Minibinder variants against the iron-only hydrogenase system regulator

The target is a bacterial iron-only hydrogenase system regulator, possibly one domain of it.

Target sequence: MVMQNGSVIMAISQESRVETAVKVQDVLTKYGCYIRVRLGLHDAAVDHCSGSGLILLQLCGNMPLSDFERDLQMIPSVKIKYMKLDF
Starting binder: SLEEKFEQLFRILLKALKFANKKYDSIDELKKDAKIFLEEAKDELSKLKTDTVLELDMESGDFRLRIRLEIDPNGNITSTTIKVSKIKHQ

Predicted starting complex, target first:
């Protein structure tokens, strides 16, 4: 089954959110109109920028994926993986 | 471990996608399903046995859903927020 406009699932892993959370958020905001679902999981801490984090995204099929991936890869200590879904 | 967190989060993501594919006639209908989602997410996250924060932000038709869930290592919910608003088109 193919979802409307296709679908991409991306995982973003952050080793320390103190150093990376703002930069990751800036990139997510830049491409916000292409993000259908954002699901975040992180360690509870005194502030929300502490500790490691994992973000899963469902992206619209028309997302400029190469540009998005490049912008994320410029952030140190951030790892990404994704797959295309053909439901 | 990262693998365990990914597995649980992916299962939760699949449940959240039901909202993205469902059409709701009212905020109340979406909130009802969001509460069911919260219980399912709590069950998955309790398997991690650590202090965790789950945040969901998504669009479902004409509505935007934002959920925040905090769970302690014993699987107890320590904080929940469900916010639903109607999307203004520009």

The structures and binding changes described here were all computed by a structure prediction model, with nothing tested in the lab.

1. The first variant joined p.Leu17Met/p.Ala20Gln, both on the binder's first helix, with the starting design as the baseline. It is predicted to improve binding. Met17 kept Leu17's packing on the target's Gln58. Ala20 had made a backbone hydrogen bond to the target's Arg36; Gln20 made one to Gln58 instead. Glutamine's polar side chain probably suits a polar neighbor, though the two mutations were not separated. Both were carried into the new baseline.

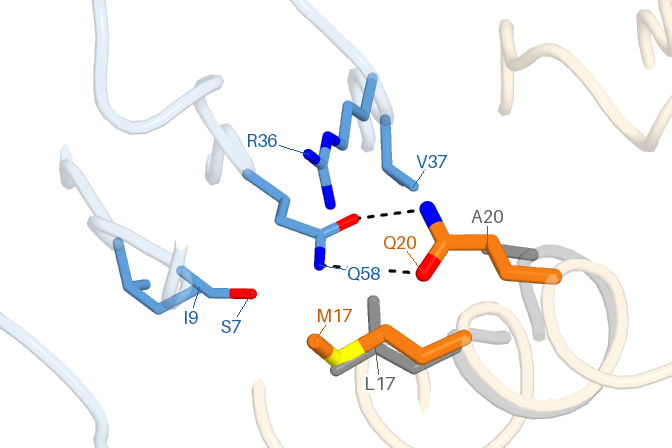
Close-up of p.Leu17Met/p.Ala20Gln, with the old side chains gray, the new ones orange and the target's residues, including Arg36 and Gln58, blue. These views use one predicted model apiece and draw its polar contacts as dashes; a bond that most other predictions lack is treated as absent in the text.

2. Next came p.Lys5Phe on helix 1, p.Leu45Ala on helix 2 and p.Leu54Phe on the first strand. Together they are predicted to impair binding severely. Lys5 had packed on the target's Leu41 and formed a salt bridge with its Asp43; Phe5 packed on Leu41 and Leu54 but, being uncharged, could not keep the salt bridge. Ala45 lost Leu45's contact with Leu41, while Phe54 still packed on Leu39. The loss of charge and of nonpolar contact may both have contributed. The baseline was unchanged.

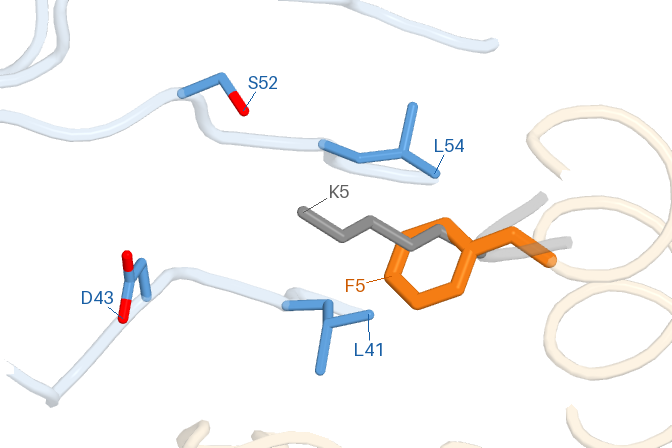
Close-up of p.Lys5Phe near the target's Leu41, Asp43 and Leu54.

3. This variant carried p.Leu2Ser, near the start of helix 1, and p.Val53His, on strand 1. The modelled interaction gets weaker. Leu2 had packed on the target's Leu54, and Ser2 made no steady contact. Val53 had paired with the backbone of His42 and packed on His42 and Ala44. With the binder shifted, His53 paired with Gly40 instead and its side chain bonded to Arg38. Small, polar Ser2 was probably a poor substitute beside a leucine. The baseline stayed in place.

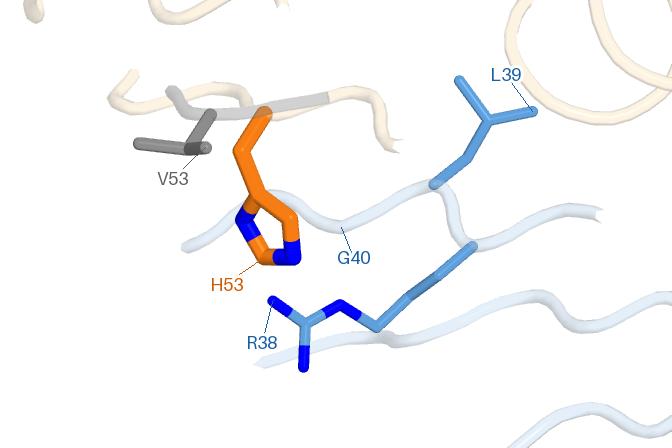
Close-up of p.Val53His near the target's Arg38, Leu39 and Gly40, with the old binder laid onto the new pose.

4. Three neighbors on strand 1 changed at once: p.Thr52Val/p.Val53Ser/p.Leu54Phe. This variant is predicted to impair binding. The binder shifted again, and Ser53 paired with the backbone of the target's Gly40 rather than His42. Val52 made only slight contact with Leu41, whereas Phe54 packed on Val37 as well as Leu39. Elsewhere, Leu2 and Leu45 lost their packing on the target's Leu54 and Leu41, a loss of nonpolar contact that may explain the result. None of the three was kept.

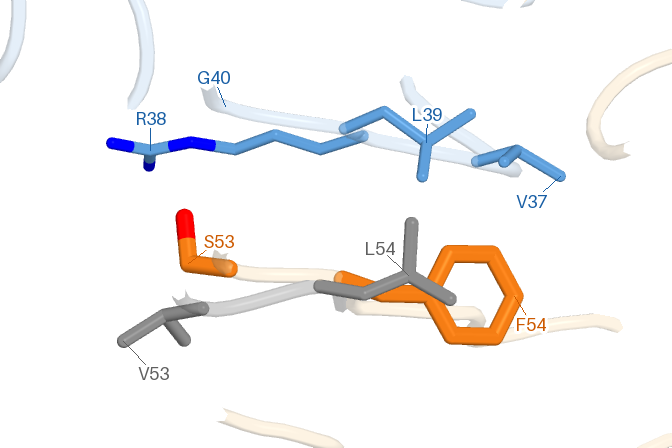
Close-up of p.Val53Ser/p.Leu54Phe near the target's Val37, Leu39 and Gly40, with the old binder laid onto the new pose.

5. Here p.Ile12Tyr on helix 1 was combined with p.Met58Ile/p.Glu59Trp at the end of strand 1. The modelled interaction gets much weaker. Ile12 had packed on the target's Leu39, which Tyr12 hardly reached. Ile58 kept Met58's packing on Val37, and Trp59 gained a backbone hydrogen bond with Arg36. The Lys5 salt bridge with Asp43 was also lost. Tyrosine's larger, more polar side chain may have fitted poorly beside Leu39, but the mutations were not tested apart. The baseline did not change.

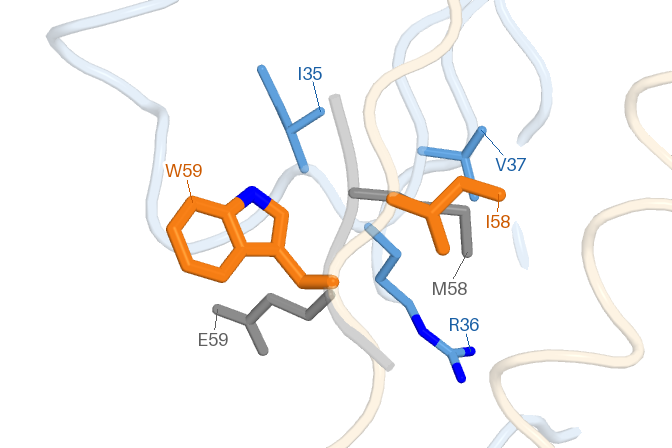
Close-up of p.Met58Ile/p.Glu59Trp near the target's Ile35, Arg36 and Val37.

6. Position 53 returned in p.Leu2Met/p.Val53Ser. Predicted binding was essentially unchanged. Met2 touched the target's Leu54 only lightly. The binder shifted, so Ser53 paired with Gly40 instead of His42, and the packing on His42 and Ala44 disappeared. New contacts arose too: Ala16 packed on Val37 and Met17 on Ile9. These gains may have offset the losses. With no improvement, the baseline kept Leu2 and Val53.

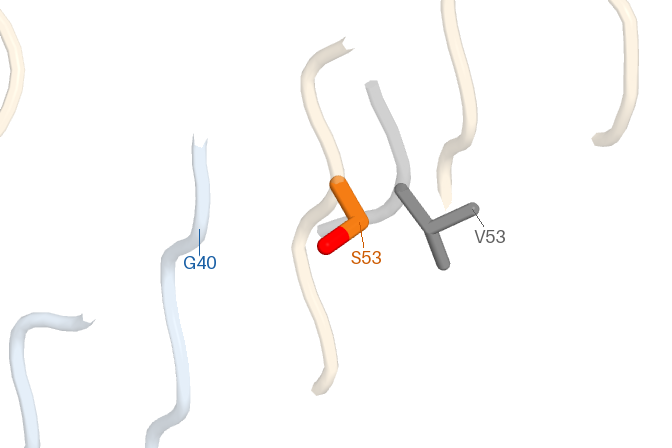
Close-up of p.Val53Ser near the target's Gly40, with the old binder laid onto the new pose.

7. This variant placed p.Leu9Lys on helix 1 and p.Leu45Phe/p.Leu48Lys on helix 2. It is predicted to impair binding. Leu9 had packed on four target leucines, at 39, 41, 54 and 56; Lys9 reached only Leu41 and Leu54. Phe45 still packed on Leu41, and position 48 had barely touched the target to begin with. A charged lysine is probably ill suited to a cluster of leucines. The baseline was retained.

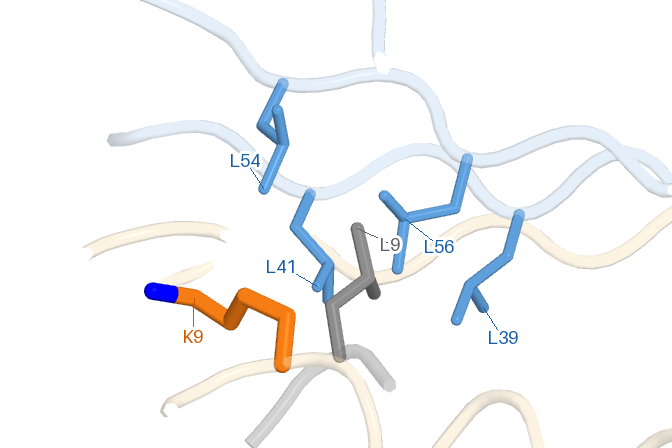
Close-up of p.Leu9Lys near the target's Leu39, Leu41, Leu54 and Leu56.

8. Next were p.Asp51Pro, in the loop before strand 1, and p.Thr52Val/p.Glu59Lys, on the strand itself. The modelled interaction gets stronger. Pro51 kept the backbone hydrogen bond with the target's Ala44, though not Asp51's packing on it. Val52 packed on Leu41 as Thr52 had, and position 59 stayed at the margin near Arg36. Valine's less polar side chain may suit Leu41 better, but the shares of the three cannot be separated. All three joined the baseline.

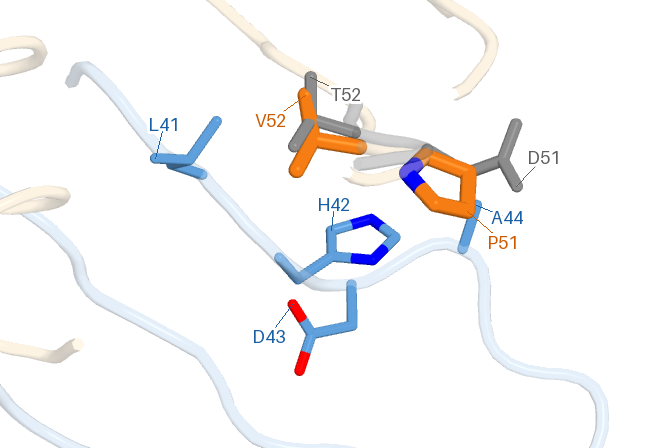
Close-up of p.Asp51Pro/p.Thr52Val near the target's Leu41, His42, Asp43 and Ala44.

9. The pair p.Val53Ser/p.Leu54Phe was then placed on the new baseline. It is predicted to impair binding. This time the binder did not shift: Ser53 kept its backbone pairing with the target's His42 and added a side-chain hydrogen bond to it, but lost the packing on Ala44. Phe54 packed on Leu39 and Leu41, just as Leu54 had. The contacts were so similar that they hardly explain the decline. Val53 and Leu54 remained in the baseline.

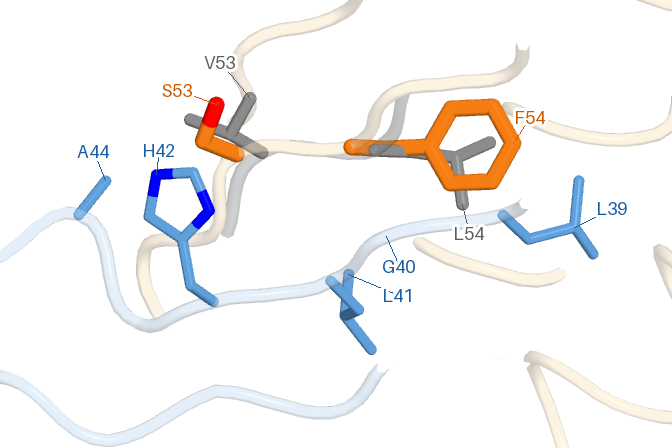
Close-up of p.Val53Ser/p.Leu54Phe near the target's Leu39, Leu41, His42 and Ala44.

10. Two mutations fell outside the interface: p.Lys35Arg on helix 2 and p.Phe63Leu on strand 2. The prediction barely moved. Neither position made steady contact with the target before or after. The one change at the interface was a backbone hydrogen bond between the binder's Lys59 and the target's Arg36. Distance from the target probably accounts for the small effect. The baseline stayed as it was.

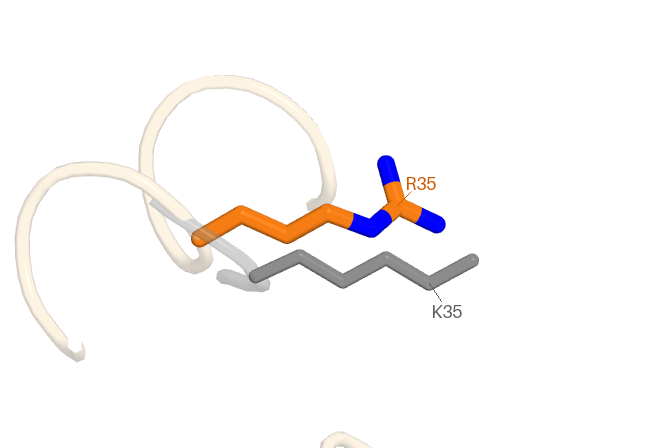
Close-up of p.Lys35Arg, where no target residue is close enough to be drawn.

11. This variant united p.Leu2Ala/p.Phe6Gly on helix 1 with p.Asp57Trp on strand 1. The modelled interaction gets weaker. Phe6 had packed on the target's Ala11 and Leu56, while Gly6 only grazed Leu54. Ala2 lost contact with Leu54. Trp57 kept the backbone pairing with Arg38 and also packed on it. Glycine has no side chain to replace the phenylalanine ring, which may have outweighed the tryptophan's added contact. The baseline was not replaced.

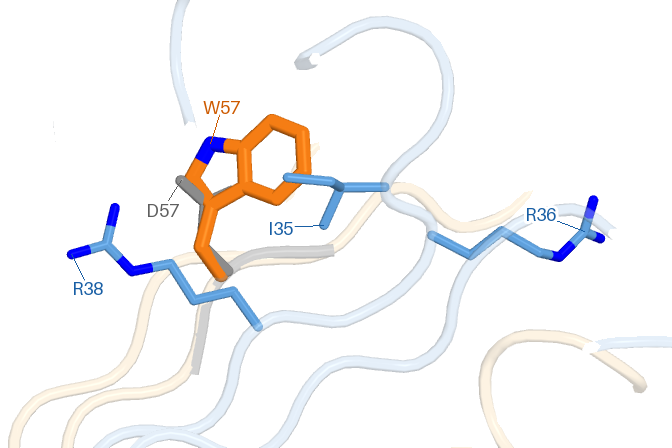
Close-up of p.Asp57Trp near the target's Ile35, Arg36 and Arg38.

12. Two helix 1 leucines were replaced in p.Leu9Lys/p.Leu13His. Binding is predicted to be impaired severely, and the model could no longer place the binder with confidence, so the new side chains cannot be assigned contacts. In the baseline, Leu9 packed on the target's Leu39, Leu41, Leu54 and Leu56, and Leu13 on Ile9, Val37 and Leu56. Putting two polar side chains into this nonpolar patch probably removed much of what held the helix there. Both leucines were retained.

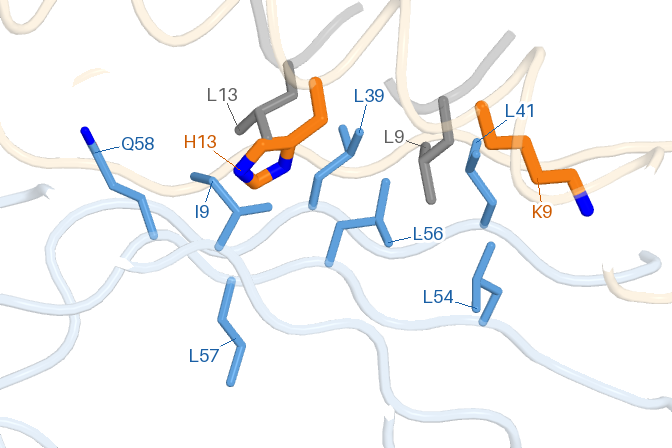
Close-up of p.Leu9Lys/p.Leu13His near the target's Ile9, Leu39, Leu41, Leu54 and Leu56.

13. The next variant combined p.Leu2Val/p.Leu13Phe on helix 1 with p.Val53Pro on strand 1. The modelled interaction gets far weaker. Phe13 packed more widely than Leu13, adding the target's Leu39, Leu57 and Gln58. Pro53 kept the backbone hydrogen bond with His42 but not the packing on His42 and Ala44, and Val2 lost Leu54. The Lys5 salt bridge with Asp43 went as well, and losing that charge pairing may have mattered. The baseline held.

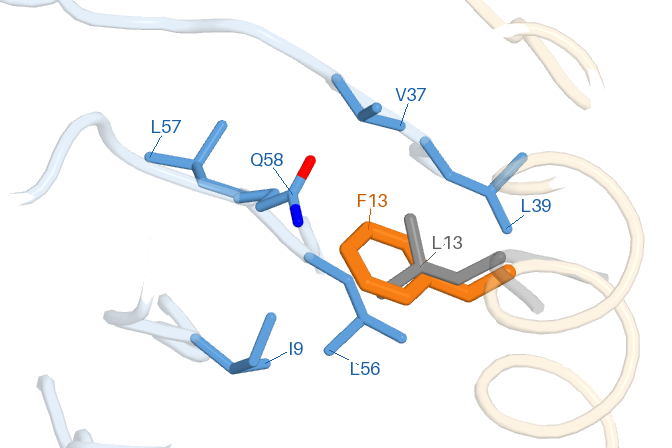
Close-up of p.Leu13Phe near the target's Ile9, Val37, Leu39, Leu56, Leu57 and Gln58.

14. Charge was reversed at two strand positions in p.Glu55Arg/p.Glu70Arg. Predicted binding stayed about level. Arg55 kept Glu55's backbone pairing with the target's Gly40, and position 70, on strand 2, only brushed Ala44 in either form. Since position 55 made its steady contact through the backbone, its side-chain charge may matter little here. The baseline kept both glutamates.

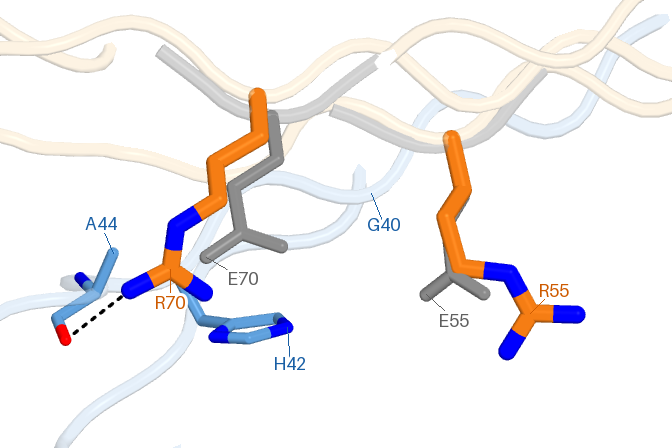
Close-up of p.Glu55Arg/p.Glu70Arg near the target's Gly40, His42 and Ala44.

15. Smaller changes were grouped in p.Ile12Val on helix 1 and p.Val52Ala/p.Glu55Gln on strand 1. This variant is predicted to impair binding. Val12 still packed on the target's Leu39, and Gln55 kept the backbone pairing with Gly40. Ala52, however, only skimmed Leu41, on which Val52 had packed. Alanine's shorter side chain probably left less nonpolar contact there. The baseline was unaltered.

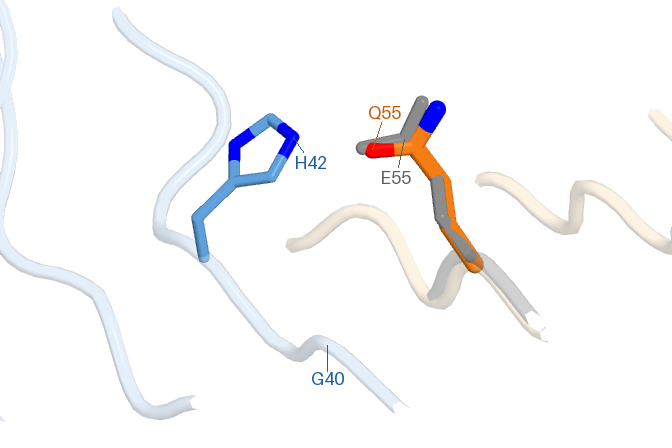
Close-up of p.Glu55Gln near the target's Gly40 and His42.

16. This variant brought together p.Gln20Ser on helix 1, p.Pro51Val in the loop and p.Val53Trp on strand 1. The modelled interaction gets weaker. Ser20 lost the hydrogen bond to the target's Gln58. The binder shifted, with Val51 pairing with His42 and Trp53 with Gly40. Trp53 packed on Arg38, Leu39, Gly40 and Ile55, yet Leu2 lost Leu54 and Lys5 lost its salt bridge with Asp43. Tryptophan's bulk may not suit the original placement. The baseline remained.

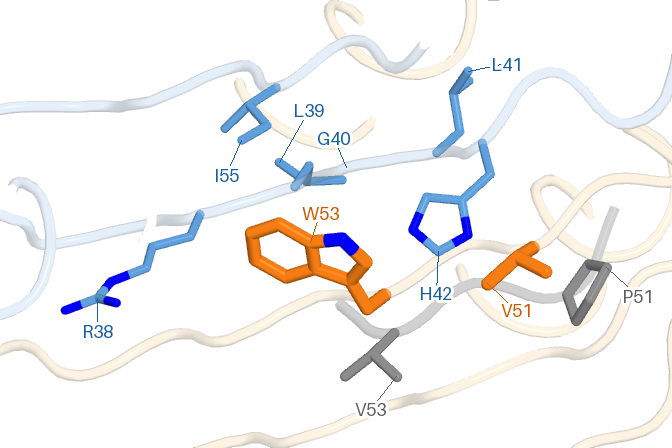
Close-up of p.Pro51Val/p.Val53Trp near the target's Arg38, Leu39, Gly40, His42 and Ile55, with the old binder laid onto the new pose.

17. Phenylalanine was tried again on helix 1, now with a helix 2 change: p.Leu13Phe/p.Leu45Met. There was no appreciable predicted change. Phe13 again reached the target's Leu39, Leu57 and Gln58 beyond the contacts of Leu13, and Met45 packed on Leu41 as Leu45 had. Both replacements were nonpolar, which probably helps explain why they were tolerated, but the wider contact brought no clear benefit. Neither entered the baseline.

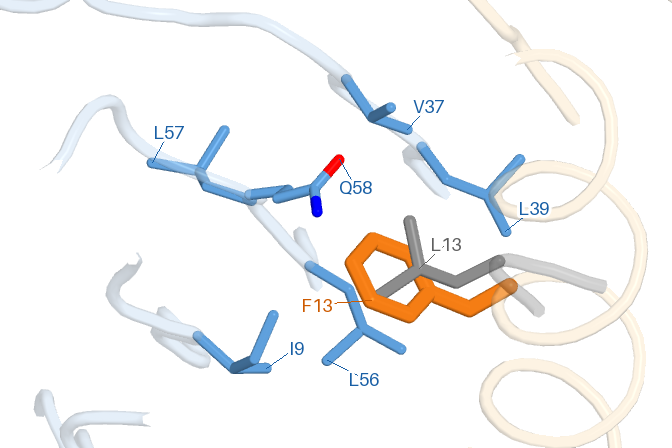
Close-up of p.Leu13Phe near the target's Ile9, Val37, Leu39, Leu56, Leu57 and Gln58, in the variant with p.Leu45Met.

18. Another variant joined p.Met17Leu on helix 1 with p.Val53Thr/p.Met58Gln on strand 1. It is predicted to impair binding severely. Leu17 still packed on the target's Gln58 and added Phe87. The binder shifted: Thr53 paired with Gly40, while its side chain bonded to His42. Gln58 packed on Arg36 instead of Val37, and the Lys5 salt bridge was lost. Replacing nonpolar Met58 with polar glutamine may have cost favorable contact with Val37. The baseline stood.

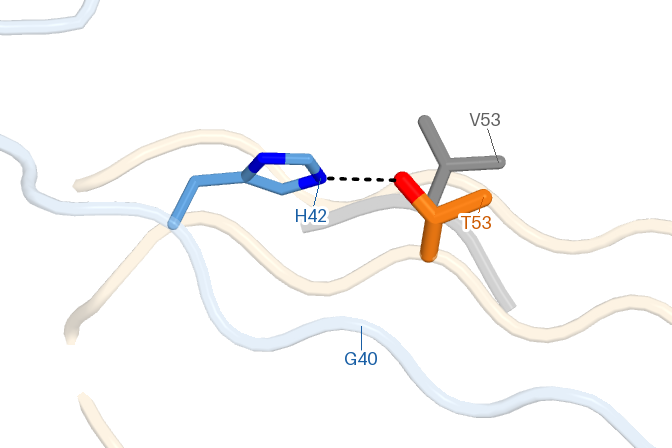
Close-up of p.Val53Thr near the target's Gly40 and His42, with the old binder laid onto the new pose.

The overall best design was therefore the baseline set by variant 8, carrying p.Leu17Met/p.Ala20Gln/p.Asp51Pro/p.Thr52Val/p.Glu59Lys. It is predicted to bind better than the starting design.

Final binder: SLEEKFEQLFRILLKAMKFQNKKYDSIDELKKDAKIFLEEAKDELSKLKTPVVLELDMKSGDFRLRIRLEIDPNGNITSTTIKVSKIKHQ

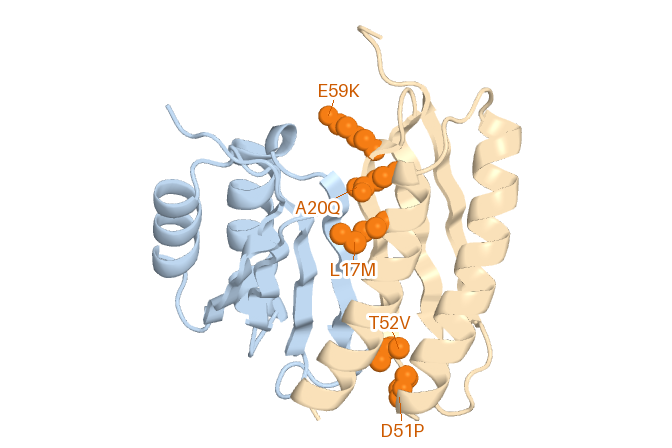
The whole final complex, with the target pale blue, the binder pale orange and the side chains that differ from the start shown as orange spheres.

What this target wants from a binder

The predictions favor a nonpolar helix 1 face against the target's leucine-rich patch. Leu9 is central: both variants with lysine there were weaker, though other mutations accompanied it. Position 13 accepted phenylalanine in one variant without gain, and Phe6 and Ile12 supply further nonpolar contact. At position 2, leucine remains the safest choice; methionine appeared in a neutral variant, but serine, alanine and valine only in weaker ones. Lys5 is worth keeping for its pairing with Asp43, and Gln20 for its hydrogen bond to Gln58.

Strand 1 needs its backbone pairing with the target's strand, plus compact nonpolar side chains at positions 52, 53 and 54. No replacement for Val53 improved the prediction, and several came with a shifted binder. Phenylalanine at 54 appeared only in weaker variants. Met58 is best left nonpolar, although even isoleucine occurred in a much weaker combination. Position 55 tolerated a reversed charge, and position 45 tolerated methionine.

The main things to avoid are charge among the leucines, lost nonpolar contact along helix 1, and bulk or polarity at position 53. Because every variant combined mutations, these remain predicted tendencies, not isolated effects.